# Fitting a nanobody to a DUF2188 protein

An isoleucine flanked by aspartates makes a greasy spot on an acidic helix of our target, a DUF2188 domain-containing protein from Candidatus Peregrinibacteria.

Target sequence: MWFKCTPQRFVSHRKHDDKWIVKLAGAQRAAAVTEKKVDAVDIGRDIARRNKEELVIKDMKGRIQQKDSYGHDPRNISG

Starting nanobody: DVQLQASGGGSVQAGGSLRLSCVASQNLPDNAVPGWYRQVPGSQRERVALIHRDFKKYAGSVEGRFTISRDNAKNSIYLQMNNLKPEDSAVYYCRAVDDNSYWGQGTQVTVSS

A model of the two together, with the target as the first chain:
């Protein structure tokens, strides 16, 4: 029995311009760039909810502060 | 650089409506988050509304009265302001936050009681 990992959507700080980015793990481009963290979190949550992803929120030093799962029903994962 | 021009401000009585327009000089990137901001003298700029694709977010003080929209064909974002109140009086700015953000000129909105 195998199961697929829930895709991870990151909200992280971009140091060079002091912006916040919303990016799917492994993607080449951010889905959104915002000036304030709260806006990136709100946009990231909207995307993660729609796409059934895990939202991973990082602090300014890149440490994970919060994970919110909008993924599949656990019965579908464990099989 | 992308430059943004806000227009459509003016004077109205309380309860009135205005529609602000913001035209970008070039196509905005897909990851841009266009938005409207406002400022009264002596205060910090307040985010009024932002739009990312179909996602819209509003300041609590304007929710239900203001609507942000985007027309990609015209490189424009709009703010429809209904049921205006004196506390909505401010200079309004539009901005798209991306790798190279730029504050354009503002447009004055004055709401008299």
């Amino acid at each position: 029995m195998w199961f697929k990992c829930t895709p991870q959507r990151f909200v992280s700080h971009r140091k060079h311009d002091d912006k916040w980015i919303v990016k799917l793990a492994g993607a080449q481009r951010a889905a959104a760039v915002t000036e304030k963290k709260v806006d990136a979190v709100d946009i990231g949550r909207d995307i993660a909810r729609r796409n059934k992803e895990e939202l991973v929120i990082k602090d300014m030093k890149g440490r994970i502060q919060q994970k919110d799962s909008y993924g599949h029903d656990p019965r579908n994962i464990s099989g | 650089d992308v430059q943004l021009q806000a227009s459509g401000g003016g004077s109205v009585q309380a309860g009135g409506s205005l529609r602000l327009s913001c035209v970008a000089s070039q196509n905005l990137p897909d990851n841009a988050v266009p938005g409207w901001y406002r400022q009264v003298p002596g205060s910090q700029r307040e985010r009024v509304a932002l739009i990312h694709r179909d996602f819209k977010k509003y300041a609590g003080s304007v929710e239900g009265r203001f609507t942000i929209s985007r027309d990609n064909a015209k490189n424009s974002i709009y703010l429809q302001m209904n049921n205006l109140k004196p506390e909505d009086s401010a200079v309004y700015y539009c901005r798209a936050v991306d790798d190279n953000s730029y504050w354009g000129q503002g447009t004055q909105v004055t709401v008299s009681s």

That residue is the target's Ile43, and its neighbours are Asp39, Asp42 and Asp46. Numbering is sequential along each chain, with no antibody scheme, and replacements are always in the binder. All structures and outcomes here are model predictions, not laboratory measurements.

## The loops along the helix and strands

Q: Asn31 hydrogen-bonds to the backbone of target Val33, Phe55 rests on target Asp42, Ile43 and Asp46, and Asp99 pairs with target Arg14. What follows from Asn31→Arg, Phe55→Ile and Asp99→Asn?

A: Predicted affinity decreases sharply from the start. No reliable complex emerges, so blaming the lost ring or salt bridge is conjecture.

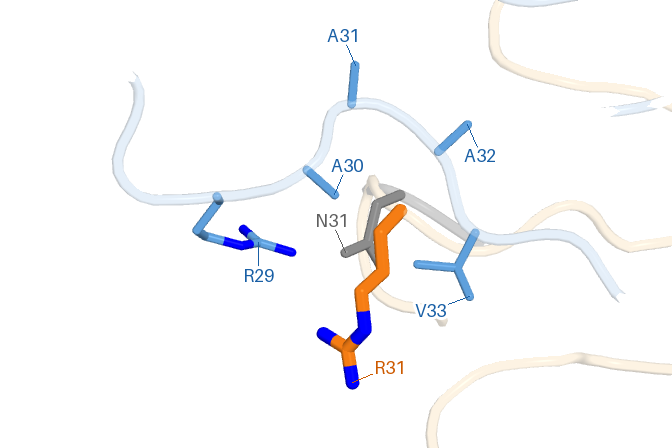
Asn31→Arg is overlaid on the earlier pose near target Ala31 and Val33, with the old side chain gray, the new orange and target residues blue. Dashes in these pictures mark polar contacts in a single prediction; only those that persist from model to model count as bonds in the text.

Q: Leu50 lies against target Asp39, and Arg53 grazes target Ala31. How do Leu50→Lys and Arg53→Asn fare?

A: The variant scores far below the start. Its placement is uncertain, although lysine beside aspartate looks attractive on paper.

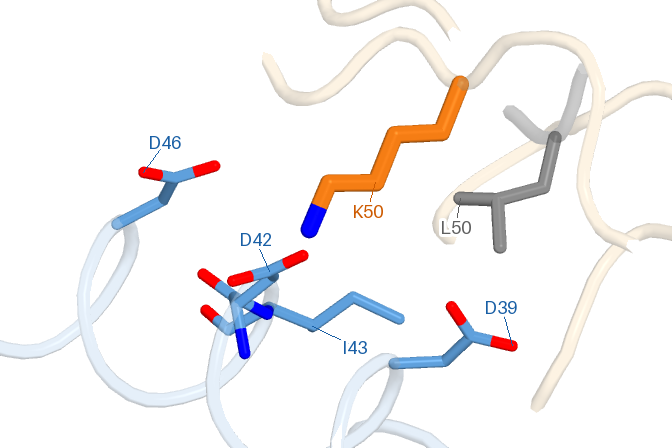
Leu50→Lys appears with target Asp39, Asp42 and Ile43.

Q: Pro29 brushes target Arg29, His52 bonds to the target's Ala31 backbone and touches its Ala32 and Ile43, and Lys57 pairs with target Asp39 and Asp42. What about Pro29→Tyr, His52→Leu and Lys57→His?

A: This is a much poorer predicted binder, with no dependable pose. Leucine's side chain cannot hydrogen-bond and histidine is mostly neutral, so polar contacts may be lost.

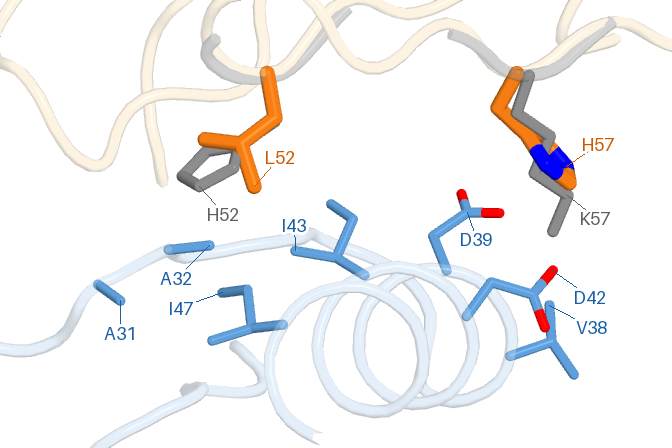
Lys57→His and His52→Leu are overlaid on the earlier pose near target Ala31, Asp39 and Asp42.

## CDR3 and the target's Lys19

Q: Asp54 has no stable partner, and Ser101 skims target Lys19. What do Asp54→Ser and Ser101→Asp do?

A: Predicted affinity increases, and both enter the running best. Asp101 forms a salt bridge with Lys19, Ser54 has no steady partner in this model, and binder Val97 leaves target Glu35. Either the new charge pair or one less acid facing an acidic helix could help.

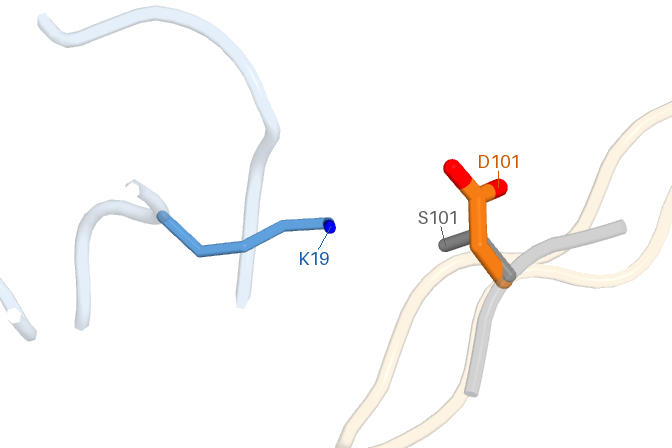
Ser101→Asp appears beside target Lys19.

Q: Pro34 and Lys56 make no lasting target contact, while Val97 sits on target Lys19, Val33 and Thr34. What comes of Pro34→Leu, Lys56→Arg and Val97→Leu?

A: This step scores above the running best, and all three carry forward. Leu97 meets the same residues, perhaps more snugly. Leu34 and Arg56 gain no partners, but indirect effects remain possible.

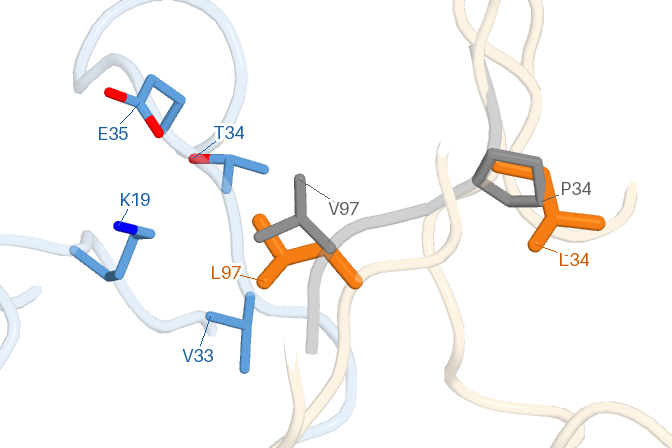
Val97→Leu and Pro34→Leu appear with target Lys19, Val33 and Thr34.

## CDR2 on the helix, CDR3 on the strands

Q: Phe55 covers target Ile43, Arg95 pairs with target Glu35, and Asp98 grazes target Arg14 and Val33. How do Phe55→Tyr, Arg95→Tyr and Asp98→Glu compare?

A: They are expected to reduce affinity. Tyr55 hydrogen-bonds to target Asp42 but leaves Asp46, Tyr95 and Glu98 make only glancing contact, and binder Val33 loses its packing. New hydrogen bonds, including binder Tyr37 to Glu35, apparently cannot repay the lost packing and salt bridge.

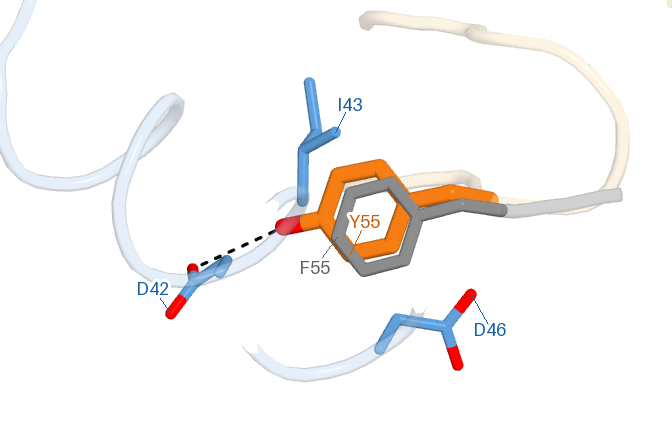
Phe55→Tyr appears with target Asp42, Ile43 and Asp46.

Q: In the running best, Ser54 now hydrogen-bonds to target Arg50, Leu97 covers target Lys19, Val33 and Thr34, and Asp99 pairs with target Arg14. What happens with Ser54→Asp, Leu97→Pro and Asp99→Thr?

A: Predicted affinity decreases greatly. Asp54 hardly reaches Arg50, Pro97 trades Lys19 for target Glu35, and Thr99 has no stable partner. Binder Asp98 takes over Arg14, seemingly without making up the difference.

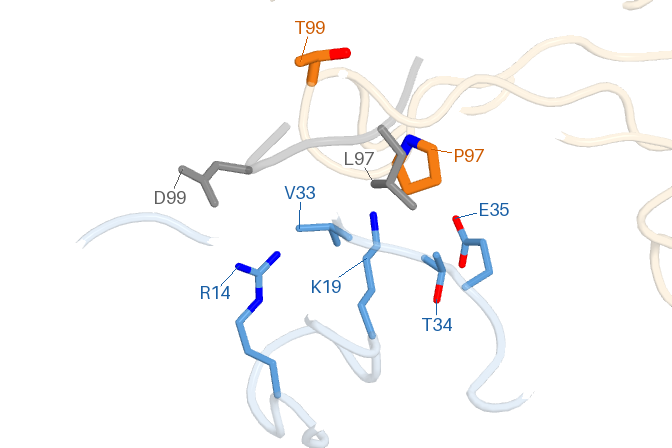
Leu97→Pro and Asp99→Thr appear with target Arg14, Lys19 and Glu35.

Q: Phe55 lies on the target helix, and Arg95 bridges to target Glu35. Where do Phe55→Leu and Arg95→Tyr land?

A: They score far below the running best, without a trustworthy pose. Tyr95 did less badly alongside Tyr55, suggesting that a ring at 55 matters, though that variant also carried Glu98.

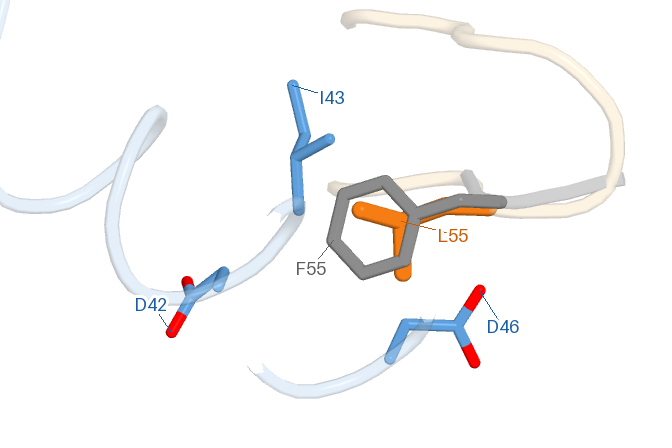
Phe55→Leu appears with target Asp42, Ile43 and Asp46.

Q: Leu50 touches target Asp39, Asp99 pairs with target Arg14, and Asp101 now only brushes target Lys19. What of Leu50→Ile, Asp99→Gln and Asp101→Trp?

A: The result is a far poorer predicted binder. Ile50 scarcely meets Asp39, neither Gln99 nor Trp101 holds a contact, and binder Leu97 loses its packing. The acids may help seat CDR3.

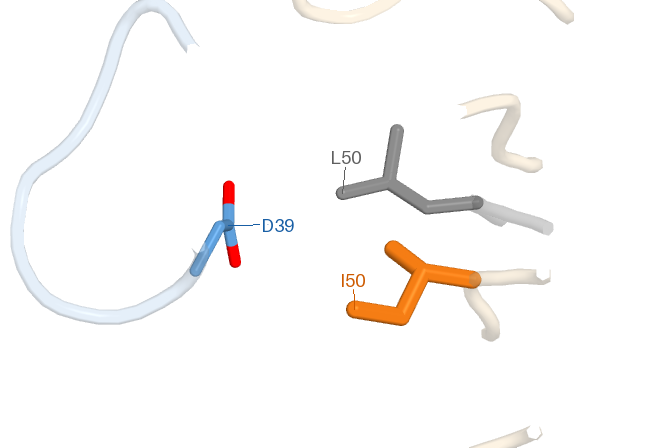
Leu50→Ile appears beside target Asp39.

Q: Ser54 bonds to target Arg50, Arg56 has no regular partner, and Asp101 skims target Lys19. What if Ser54→Asp, Arg56→Lys and Asp101→Ser restore the starting residues?

A: Predicted affinity decreases steeply. None of the restored residues holds a target contact, which suggests that Leu34 and Leu97 alone do not account for the earlier gains.

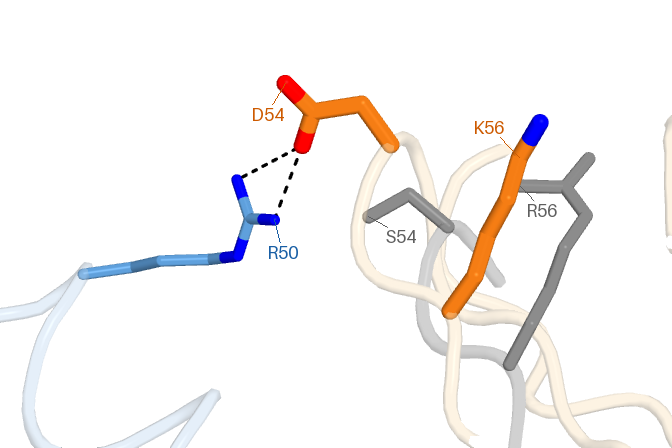
Ser54→Asp and Arg56→Lys appear with target Arg50.

Q: Phe55 rests over target Ile43, and Asp101 lies near target Lys19. What do Phe55→Trp and Asp101→Leu bring?

A: They are expected to reduce affinity greatly, and the binder cannot be placed reliably. Tryptophan may be too bulky, but the missing acid could also matter.

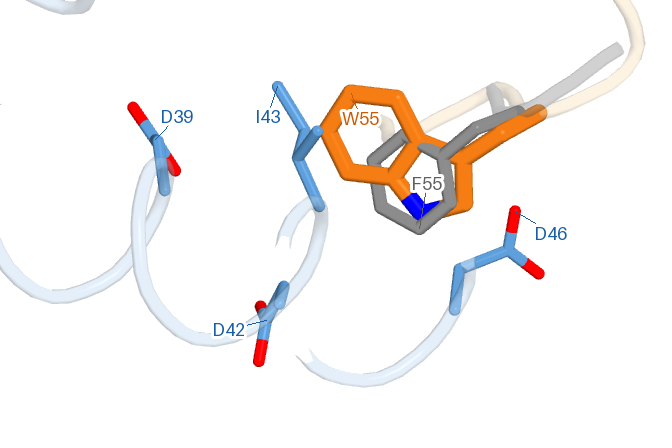
Phe55→Trp is overlaid on the earlier pose near target Asp42, Ile43 and Asp46.

Q: Asn31 now bonds to the backbone of target Ala30, while Phe55 lies among the helix's aspartates. How do Asn31→Asp and Phe55→Arg fare?

A: The pair scores far below the running best. Asp31 gains a salt bridge with target Arg29, but Arg55 merely grazes target Asp46. Binder Val33 also leaves target Ile43, and Ser54 loses its hydrogen bond. Complementary charge seems a poor substitute for packing here.

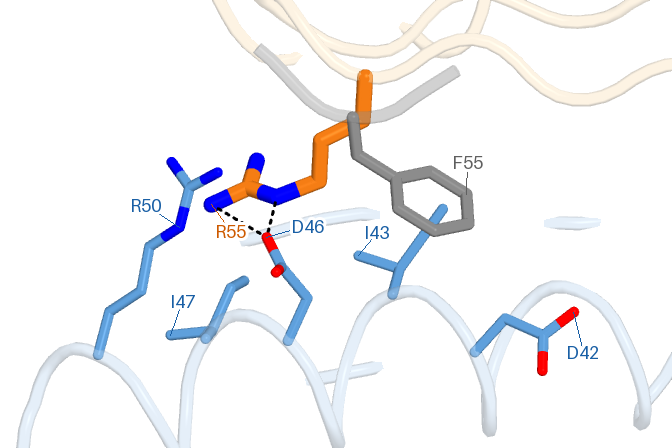
Phe55→Arg appears with target Ile43, Asp46 and Arg50.

Q: Leu50 meets target Asp39, and His52 bonds to the backbone of target Ala31. What follows from Leu50→Arg and His52→Met?

A: This is a much poorer predicted binder, with no convincing pose. Methionine cannot reproduce histidine's bond, and a long cation may fit badly at 50, but neither idea is tested alone.

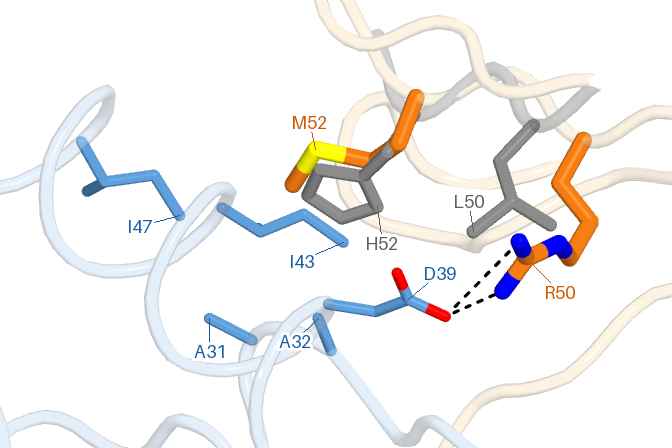
His52→Met and Leu50→Arg appear with target Ala31, Asp39 and Ile43.

## The surface from the target's Lys19 to Arg50

Q: Leu50 lies on target Asp39, and Leu97 on target Lys19, Val33 and Thr34. What about Leu50→Ile and Leu97→Phe?

A: Predicted affinity is about unchanged, so the running best keeps both leucines. Ile50 retains Asp39, Phe97 adds target Glu35, and CDR3 gains backbone hydrogen bonds with Lys19. Binder Val33 loses its packing, perhaps cancelling those gains.

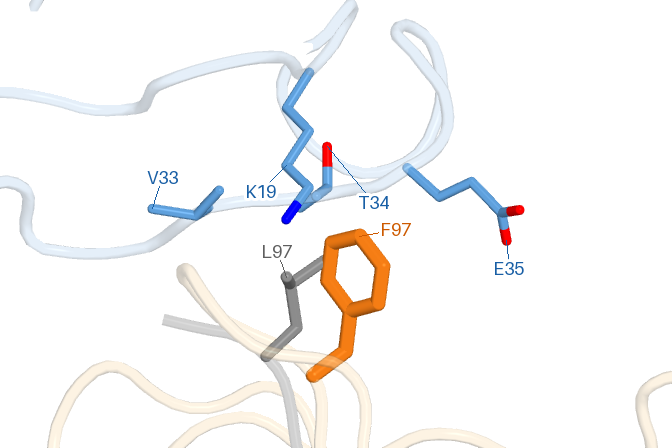
Leu97→Phe appears with target Lys19, Val33, Thr34 and Glu35.

Q: Asn31 and Ser54 hydrogen-bond to target Ala30 and Arg50 respectively, and Phe55 spans target Asp42, Ile43 and Asp46. What comes of Asn31→Asp, Ser54→Leu and Phe55→Leu?

A: Predicted affinity decreases sharply. Both hydrogen bonds disappear, though Leu54 leans on Arg50, and Leu55 misses Asp46. These losses probably outweigh a new salt bridge from binder Asp99 to target Arg29.

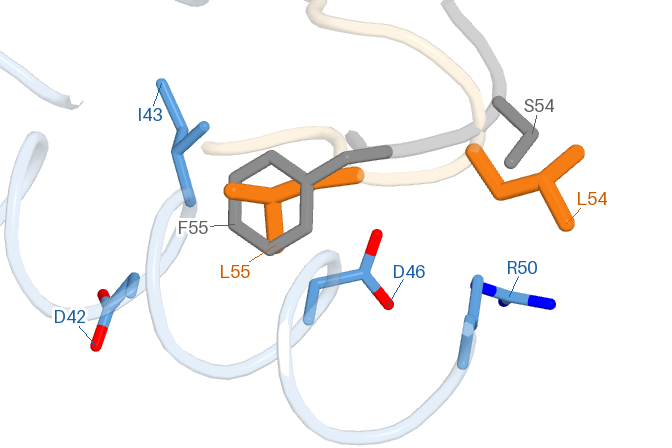
Phe55→Leu and Ser54→Leu appear with target Ile43, Asp46 and Arg50.

Q: With Ser54 bonded to target Arg50 and Phe55 over target Ile43, how do Ser54→Tyr and Phe55→Asn compare?

A: They score far below the running best. Tyr54 rests on Arg50 without the hydrogen bond, while Asn55 bonds to the target's Asp42 backbone and touches its Ile43 and Asp46. A small amide presumably shields isoleucine less well than a ring.

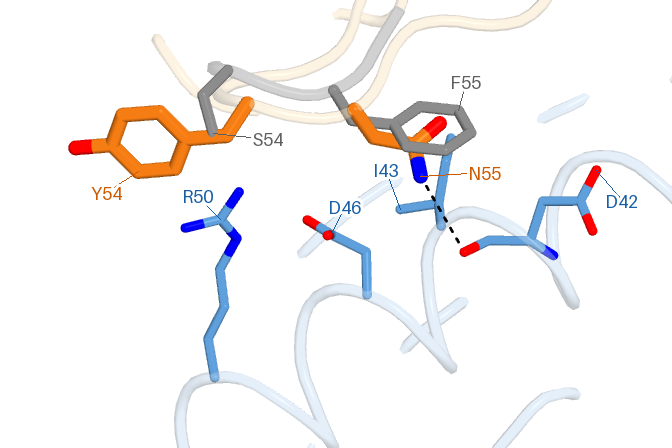
Phe55→Asn and Ser54→Tyr appear with target Asp42, Ile43 and Arg50.

Q: Leu97 covers target Lys19, Val33 and Thr34, and Asp99 pairs with target Arg14. What do Leu97→Arg and Asp99→Ile do?

A: They are expected to reduce affinity greatly. Arg97 pairs with target Glu35 but approaches the positive Lys19, and Ile99 only brushes target Arg29. Repulsion and the lost Arg14 bridge are both plausible causes.

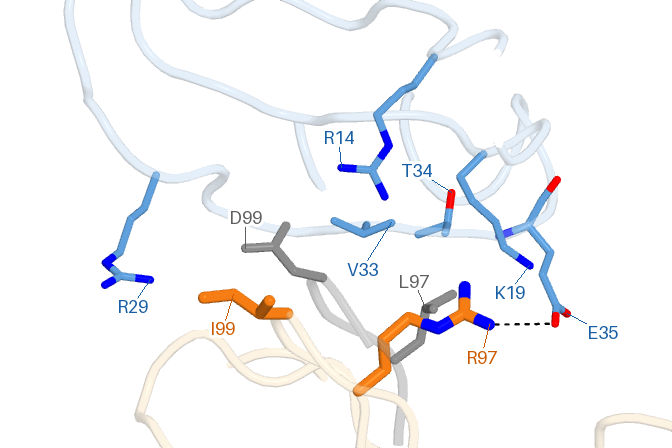
Leu97→Arg and Asp99→Ile appear with target Arg14, Lys19 and Glu35.

## The whole interface

The overall best comes from the fifth step and is a far better predicted binder than the start, with a confidently modelled interface. It carries Pro34→Leu, Asp54→Ser, Lys56→Arg, Val97→Leu and Ser101→Asp.

Final sequence: DVQLQASGGGSVQAGGSLRLSCVASQNLPDNAVLGWYRQVPGSQRERVALIHRSFRKYAGSVEGRFTISRDNAKNSIYLQMNNLKPEDSAVYYCRALDDNDYWGQGTQVTVSS

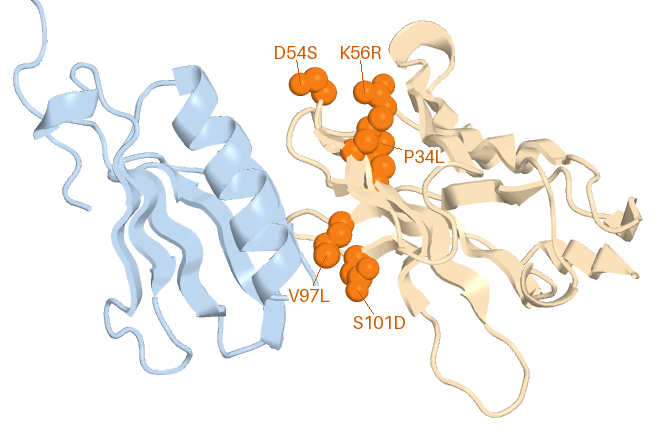
The final complex shows the target in pale blue and the binder in pale orange, with side chains that differ from the start as orange spheres.

On the helix, the predictions favor binder Phe55, Val33 and His52 around target Ile43, with His52 also bonding to the target backbone. Binder Arg47 and Lys57 supply positive charge to the aspartates, a leucine or perhaps isoleucine at 50 meets target Asp39, and the small, polar Ser54 reaches target Arg50.

On the strands, they favor a hydrophobic side chain such as leucine at binder position 97, surrounded by matched charges: Arg95 for target Glu35, Asp99 for target Arg14 and, less certainly, Asp101 near target Lys19.

Because every step combines replacements, these assignments remain inferences. The predictions argue against replacing Phe55 or His52, putting a cation at binder position 50 or 97, and stripping CDR3 of its acids.